# Mutating a minibinder against a DUF1617 family protein

Target, a DUF1617 family protein: MRMKNEEVQHFANFLMTFELKGRESRMRTRFVKLLAERIELVGEEHKELLRQFARFNENGEPIVVEIQGQKAYDVPDRAAFNKEYFLLLNEDFVIEENEERKEMLLFIKDVILNCDKTFKGREALEYDRWCDIIEEIKYE

Starting binder: DDDFFIRRLRRALEEFFEFFRPVFGYFLAARAAADEGDEGEDERENALQERLADNAKRQIESNRELIRLLEKQQ

Computed backbone of the complex, before any changes:
């Protein structure tokens, strides 16, 4: 199954809204831990992009300037930084569908497809997206 | 342990807030002062900056909400 890096945290938030207990709660938490590891990785890659594009002082600290009354890091090539950050956000996160994960991933698919929640507005669009993502789970 | 996982995730989200949050988010959202370069290229660059600023704002709100949800678990 796959999703964009920018979607990972919103998906984790959604899964944490389910009221689950016992084994089902443990399977949901195990899956959310995979999402959390990706959130941490993306955060570190974001920091690395900033280190590449921002100016730093002699102490290795990013230089802070004031722009329109706001503090900001000094990024001379903003267009290049924005492009690289956009590419990072649009990168696919792939969760491998192996035998060890089978029960967990099939549970995630089932709990989402059969959920008893009601959705309106943007929530409905997000729910449709989560359904599209888990429909890629093909063990059967 | 779930407490260990919650603390680790909270730390990662707080580092994101500290390092990127309003200082960089506002910078991405701030238009280069209007009236630089070709209108076509400026319009695309402004659209990208706006999208990244909206994404950063939504990410900050989402991080705060996830931390709240995780704390409610315990």
């Amino acid at each position: 199954m796959r999703m964009k890096n920018e979607e990972v945290q919103h998906f984790a938030n959604f899964l944490m809204t389910f009221e689950l207990k016992g084994r089902e709660s443990r399977m949901r938490t195990r899956f959310v831990k995979l999402l959390a590891e990706r959130i941490e990785l993306v955060g570190e890659e974001h920091k690395e992009l900033l280190r590449q594009f921002a100016r730093f002082n002699e102490n290795g600290e990013p230089i802070v300037v004031e722009i329109q009354g706001q503090k900001a890091y000094d990024v001379p090539d903003r267009a290049a930084f924005n492009k690289e950050y956009f590419l990072l956000l649009n990168e696919d996160f792939v969760i491998e569908e192996n035998e060890e994960r089978k029960e967990m991933l099939l549970f995630i698919k089932d709990v989402i497809l059969n959920c008893d929640k009601t959705f309106k507005g943007r929530e409905a669009l997000e729910y449709d997206r989560w359904c599209d993502i888990i429909e890629e789970i093909k063990y059967e | 342990d779930d407490d260990f996982f919650i603390r680790r995730l909270r730390r990662a989200l707080e580092e994101f807030f500290e390092f990127f949050r309003p200082v960089f988010g506002y910078f991405l959202a701030a238009r280069a002062a209007a009236d630089e370069g070709d209108e076509g290229e400026d319009e695309r660059e402004n659209a990208l900056q706006e999208r990244l600023a909206d994404n950063a704002k939504r990410q900050i709100e989402s991080n705060r909400e996830l931390i709240r949800l995780l704390e409610k678990q315990q």

All structures and binding effects here, however plausible, are computed rather than measured.

## Round 1: aspartate in place of Ala33

The binder bearing this aspartate is predicted to stick worse than the starting design, which remains the reference, the best design so far. Binder Ala33, in helix 1, has no lasting target contact, and the mutant cannot be placed reliably, so contacts do not explain the loss.

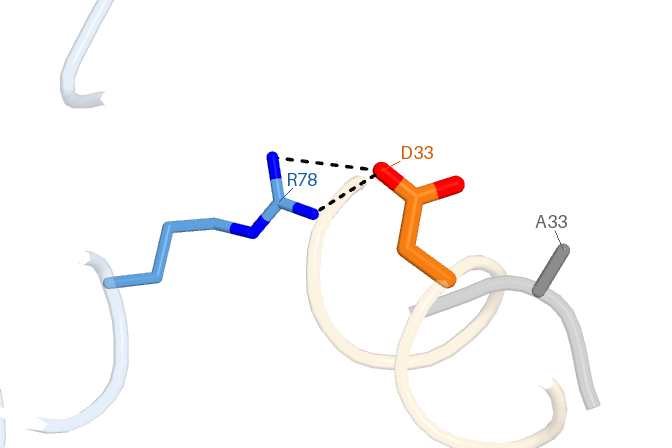
Aspartate (orange) in place of binder Ala33 (gray), with target Arg78 (blue). In every panel, a dashed line is a polar contact in that particular model; the text counts only contacts that most of the models share.

## Round 2: phenylalanine in place of Leu9, glutamate in place of Ala29

Carrying both mutations, the binder is expected to attach more firmly, and it becomes the reference. Binder Phe9 keeps leucine's contact with target Ala36 and also reaches Ile39. Where alanine had no steady partner, Glu29 rests against target Ile67 and forms a salt bridge with Arg78. Among other shifts, binder Phe16 gains packing, while Glu15 loses both a salt bridge and a like-charge neighbor. Fuller nonpolar contact and the new charge pair could each help, but neither mutation is tested alone.

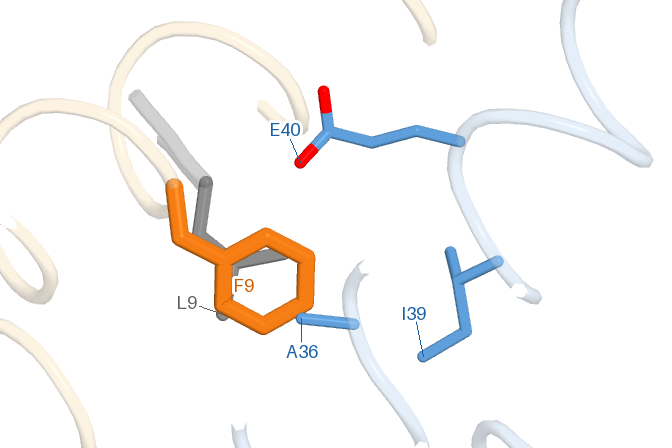
Phenylalanine in place of binder Leu9, with target Ala36, Ile39 and Glu40.

## Round 3: leucine in place of Ala32, alanine in place of Gln73

Swapping in this pair leaves a far weaker predicted binder, and the reference stands. Binder Ala32 only grazes target Gln68, while Gln73, ending helix 2, lies against target Met16. The mutant has no dependable binding geometry, and added bulk at one site cannot be separated from trimming at the other.

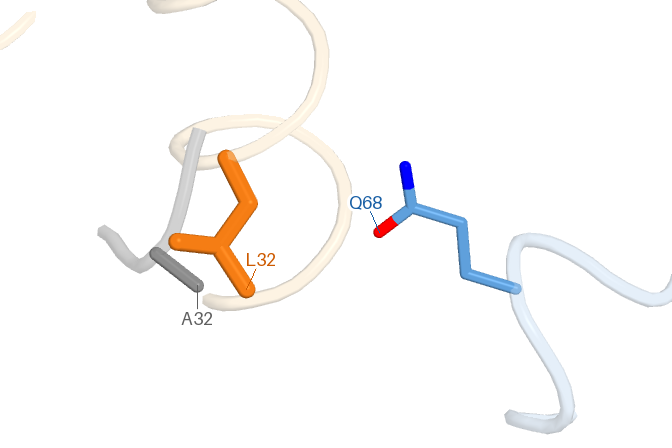
Leucine in place of binder Ala32, with target Gln68.

## Round 4: glutamine in place of Pro22

With glutamine here, the modelled interaction is severely undermined, and proline stays. Binder Pro22, in helix 1, sits against Ala72 and Tyr73 on a target strand. The mutant finds no convincing placement; a polar amide may be a poor match for this largely nonpolar patch.

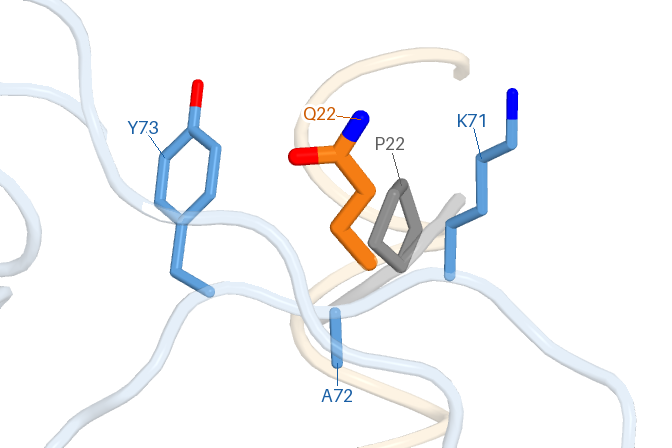
Glutamine in place of binder Pro22, with target Lys71, Ala72 and Tyr73.

## Round 5: tryptophan in place of Gln73

The call on predicted binding is about unchanged, so the reference is kept. Binder Trp73 retains glutamine's contact with target Met16 and adds Arg28, but binder Asp2 and Phe16 lose some packing. The gain and losses may cancel.

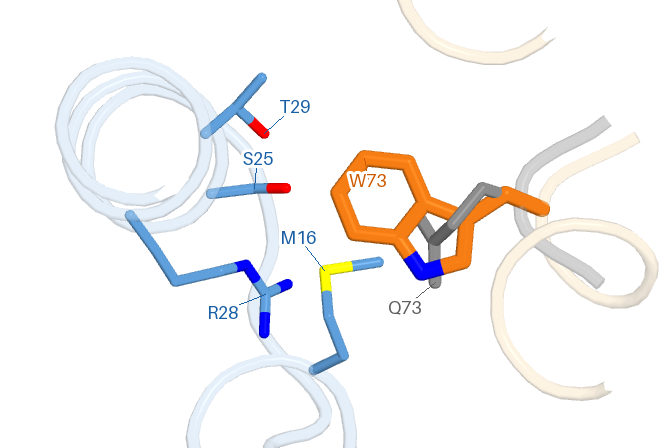
Tryptophan in place of binder Gln73, with target Met16, Ser25, Arg28 and Thr29.

## Round 6: isoleucine in place of Pro22

The binder bearing isoleucine is predicted to stick better than the reference, and replaces it. Binder Ile22 holds on to target Ala72 and Tyr73 and extends to Lys71. Nearby, binder Phe19 trades a backbone hydrogen bond to target Tyr73 for packing against that residue and His46, while binder Phe20 loses some contacts. A medium-sized nonpolar side chain plausibly covers the strand better, and removing proline may also relax the helix.

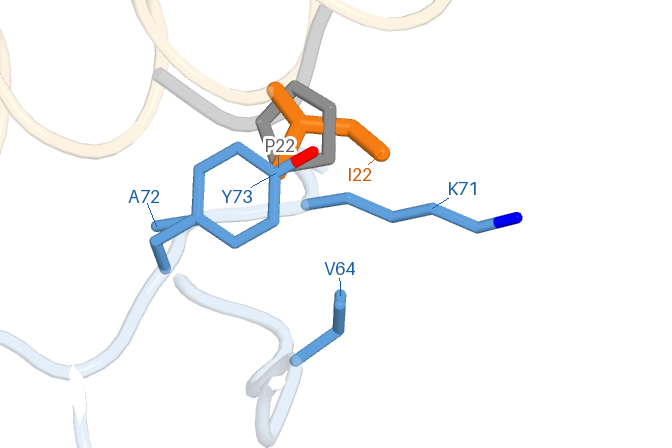
Isoleucine in place of binder Pro22, with target Val64, Lys71, Ala72 and Tyr73.

## Round 7: leucine in place of Asn63

Carrying leucine, the binder is expected to attach far less firmly, so asparagine stays. Binder Asn63, in helix 2, just brushes target Gln9. Leucine packs against that glutamine, and contacts shift elsewhere, with gains for binder Phe9 and Ser62 and losses for Phe16 and Ala30. This spot may prefer a polar partner, though the contacts hardly explain so large a drop.

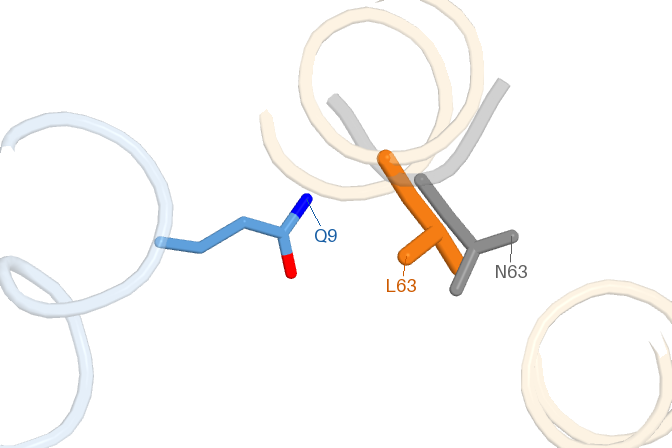
Leucine in place of binder Asn63, with target Gln9.

## Round 8: histidine in place of Tyr26

Swapping in histidine leaves a roughly equal binder in the prediction, and the reference keeps tyrosine. From helix 1, either ring lies against target Val75, Arg78 and Phe81 and hydrogen-bonds to Asn82. An aromatic ring with a polar group seems to suffice.

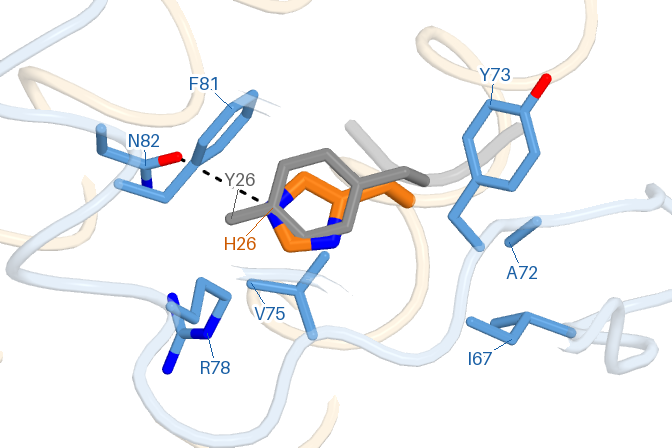
Histidine in place of binder Tyr26, with target residues including Val75, Arg78, Phe81 and Asn82.

## Round 9: lysine in place of both Glu29 and Arg51

With the two lysines, the modelled interaction is essentially undisturbed; neither is carried forward. Binder Lys29 still touches target Ile67, and Lys51 still touches target Phe86, but the respective salt bridges to target Arg78 and Glu6 disappear. This suggests that those charge pairs contribute little as long as the side chains still pack.

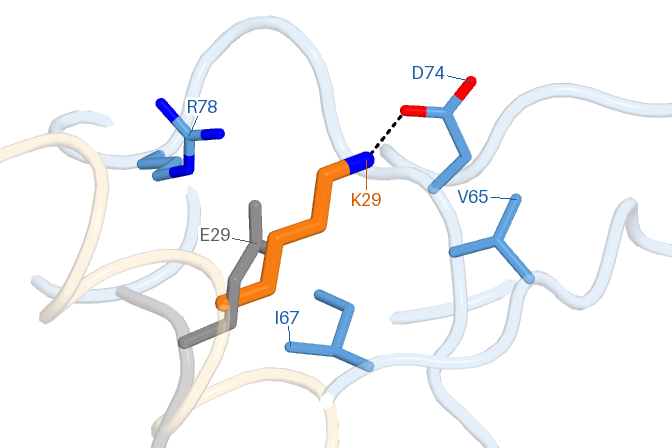
Lysine in place of binder Glu29, with target Val65, Ile67, Asp74 and Arg78.

## Round 10: tyrosine in place of Ser62, leucine in place of Lys72

The computed verdict is greatly weakened binding, and both mutations are dropped. Binder Ser62, in helix 2, hydrogen-bonds to target Gln9, His10 and Asn13, whereas Lys72 scarcely reaches target Glu19. No trustworthy complex emerges for the mutant. Tyrosine may crowd serine's polar niche, although leucine could share the blame.

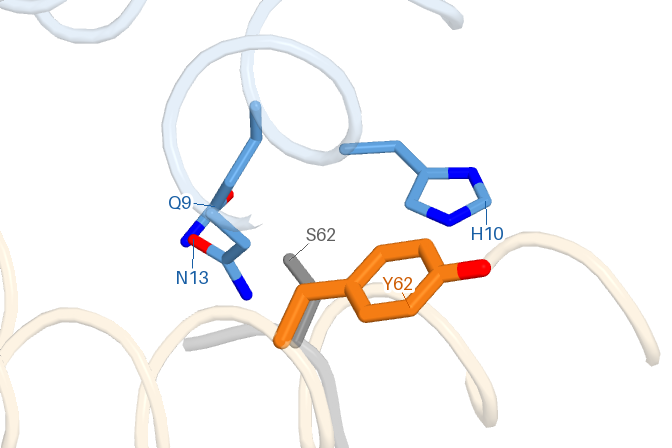
Tyrosine in place of binder Ser62, with target Gln9, His10 and Asn13.

## Round 11: lysine in place of Arg8, histidine in place of Leu48

The binder bearing this pair is predicted to stick far worse than the reference, which stands. Binder Arg8 forms a salt bridge with target Glu40, and Leu48 leans on target Asn82 and Phe86. The mutant's position is uncertain. Since lysine preserves the charge, a polar histidine beside Phe86 is the likelier problem, but the two are not separated.

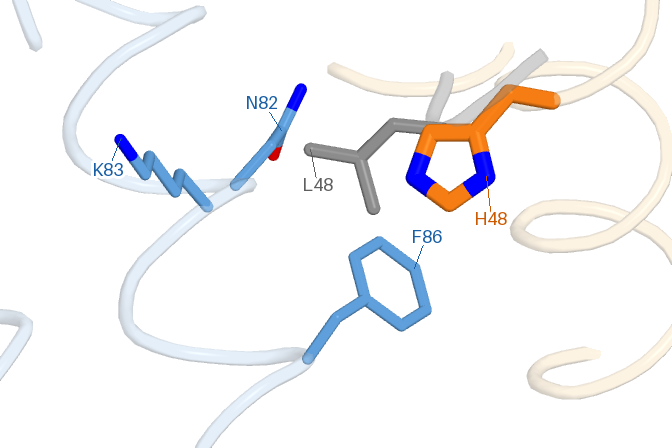
Histidine in place of binder Leu48, with target Asn82, Lys83 and Phe86.

## Round 12: glycine in place of Ile22

Carrying glycine, the binder is expected to attach much less firmly, and isoleucine stays. The side chain covering target Lys71, Ala72 and Tyr73 is gone, and the mutant settles into no clear arrangement. Lost packing and glycine's tendency to loosen helices could both contribute.

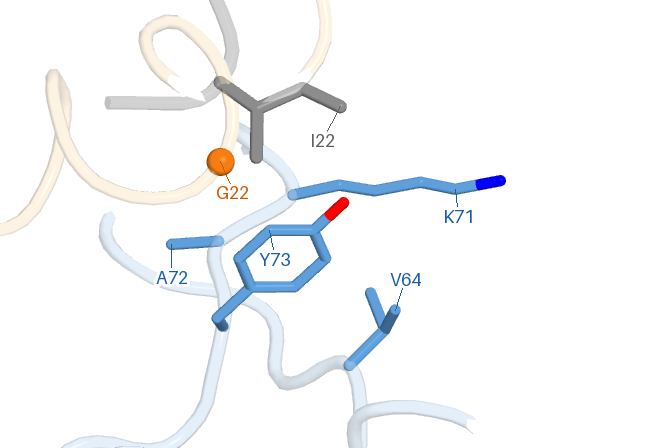
Glycine in place of binder Ile22, with target Val64, Lys71, Ala72 and Tyr73.

## Round 13: alanine in place of Leu69

Swapping in alanine leaves a weaker predicted binder, so the reference holds. Binder Leu69, late in helix 2, spans target Asn13, Met16 and Thr17. Alanine reaches only Met16, with which binder Leu66 also loses contact. This stretch of target helix apparently rewards the longer side chain.

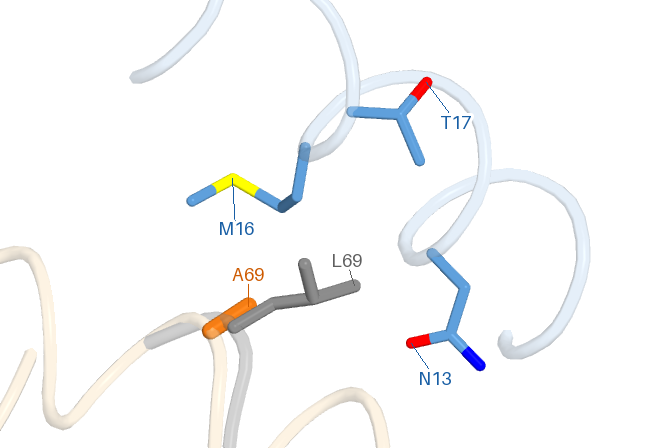
Alanine in place of binder Leu69, with target Asn13, Met16 and Thr17.

## Round 14: arginine in place of Phe27

With arginine here, the modelled interaction is badly undermined, and the mutation is discarded. Binder Phe27, in helix 1, meets target Tyr85. The mutant cannot be positioned with confidence, but exchanging a ring for a flexible, charged group probably spoils that aromatic contact.

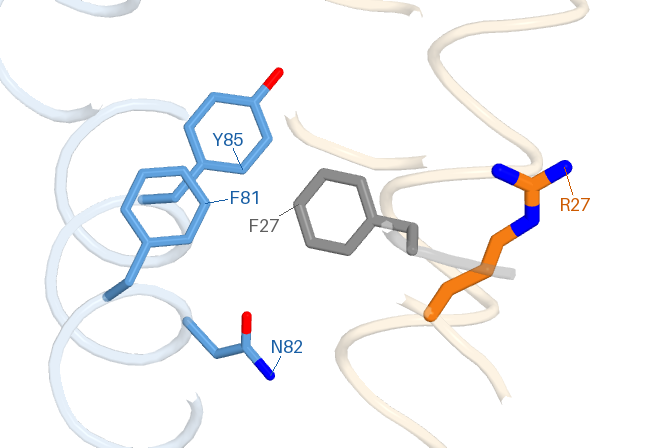
Arginine in place of binder Phe27, overlaid on the reference's pose, with target Phe81, Asn82 and Tyr85.

## Round 15: leucine in place of Tyr26, histidine in place of Leu66

The call on predicted binding is sharply weakened, leaving the reference as it is. Leucine cannot make binder Tyr26's hydrogen bond to target Asn82, and histidine brings polarity where binder Leu66 covers target Gln9, Ala12, Asn13 and Met16. Either could matter, and there is no reliable mutant complex to inspect.

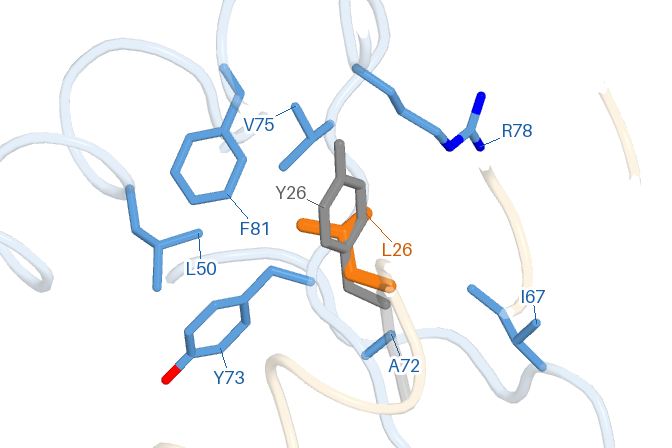
Leucine in place of binder Tyr26, with target residues including Val75, Arg78 and Phe81.

## Round 16: proline in place of Arg51

The binder bearing proline is predicted to stick far worse, so arginine stays. Binder Arg51 pairs with target Glu6 and lies along Phe86; the mutant has no well-defined placement. Since the salt bridge is dispensable in round 9, disruption of helix 2 by proline is the more likely cause.

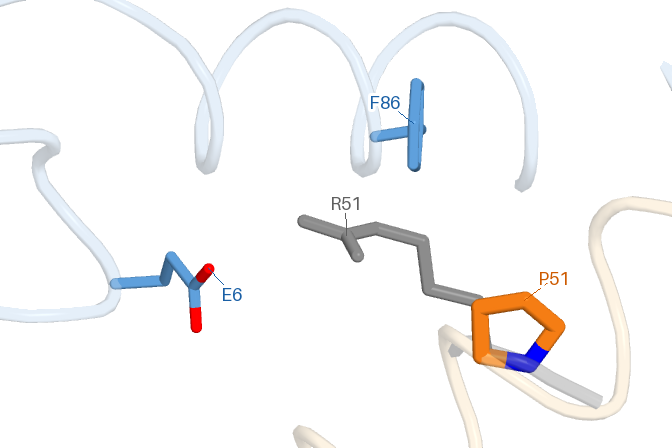
Proline in place of binder Arg51, with target Glu6 and Phe86.

## Round 17: aspartate in place of Glu45

Carrying aspartate, the binder is expected to attach far less firmly, and the reference is retained. Binder Glu45, in helix 2, touches target Ala79, while the shorter aspartate keeps no regular contact. Binder Ala30 also loses target Arg78, and Arg51 loses its salt bridge. With charge unchanged, reach or aspartate's lower helix propensity may be responsible.

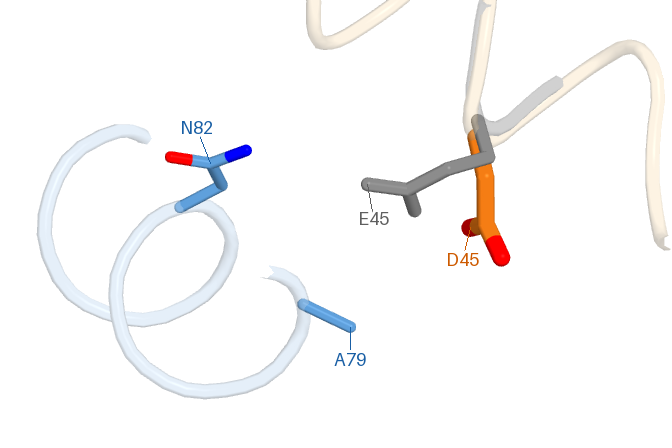
Aspartate in place of binder Glu45, with target Ala79 and Asn82.

## Round 18: leucine in place of Phe19, tryptophan in place of Ile22

Swapping in these two leaves a much weaker predicted binder, and neither is kept. Binder Phe19 nestles among target His46, Lys47, Leu50 and Tyr73, beside the strand covered by binder Ile22. The mutant yields no credible pose. Leucine may underfill one site, or tryptophan may overfill the other.

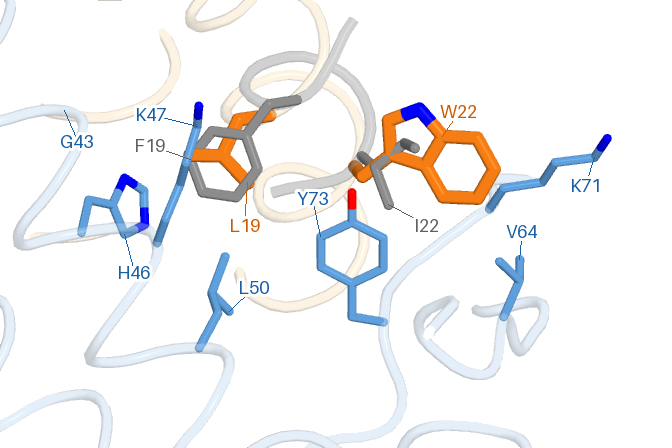
Leucine and tryptophan in place of binder Phe19 and Ile22, with target residues including His46, Leu50, Val64 and Tyr73.

## Round 19: leucine in place of Val23

With leucine here, the modelled interaction is reinforced, and this design becomes the reference. Binder Val23, in helix 1, touches target His46 and Tyr73. Leucine gives up His46, keeps Tyr73 and reaches Phe81 and Tyr85. Its extra length seems to fit this aromatic cluster, outweighing a hydrogen bond lost between binder Ser62 and target His10.

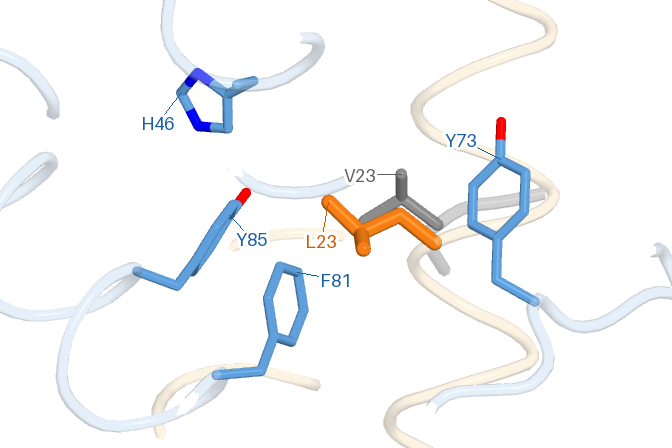
Leucine in place of binder Val23, with target His46, Tyr73, Phe81 and Tyr85.

## The resulting design

The best design overall: DDDFFIRRFRRALEEFFEFFRILFGYFLEARAAADEGDEGEDERENALQERLADNAKRQIESNRELIRLLEKQQ

It carries Phe9, Ile22, Leu23 and Glu29, all in helix 1. It is predicted to bind far better than the start, with a confidently modelled interface.

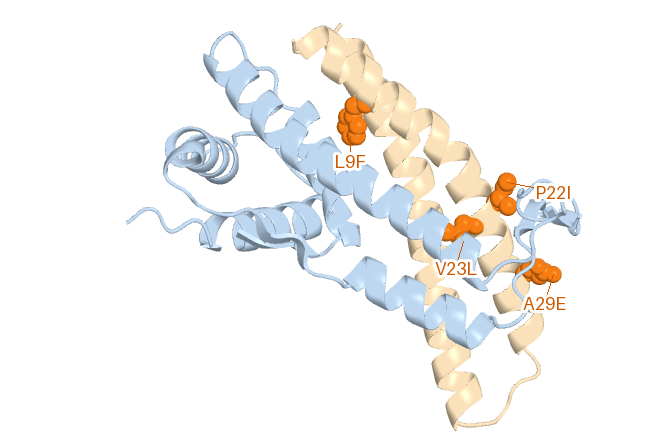
The final complex, with the target pale blue, the binder pale orange and the mutated side chains as orange spheres.

## What this target wants from a binder

Along helix 1, the predictions favor nonpolar side chains sized to their sites: isoleucine at binder position 22 against the target strand, leucine at 23 among target Tyr73, Phe81 and Tyr85, and phenylalanine at 27. Position 26 accepts either tyrosine or histidine, both rings that hydrogen-bond to target Asn82. Binder Phe9 and Phe19 extend the packed surface, though neither is tested alone.

Along helix 2, they favor the reach of binder Glu45 and Leu69, and a polar Asn63, which hydrogen-bonds to target Gln9 in the final model. Paired mutations suggest, less certainly, keeping leucines at 48 and 66 and a small hydrogen-bonding residue at 62. The salt bridges from 29 and 51 appear dispensable, and a large ring at 73 brings no clear gain.

The predictions disfavor glycine or glutamine at binder position 22, arginine at 27, aspartate at 33 and proline at 51. Shortening a side chain that reaches the target is also costly at 45 and 69, even when its charge is preserved.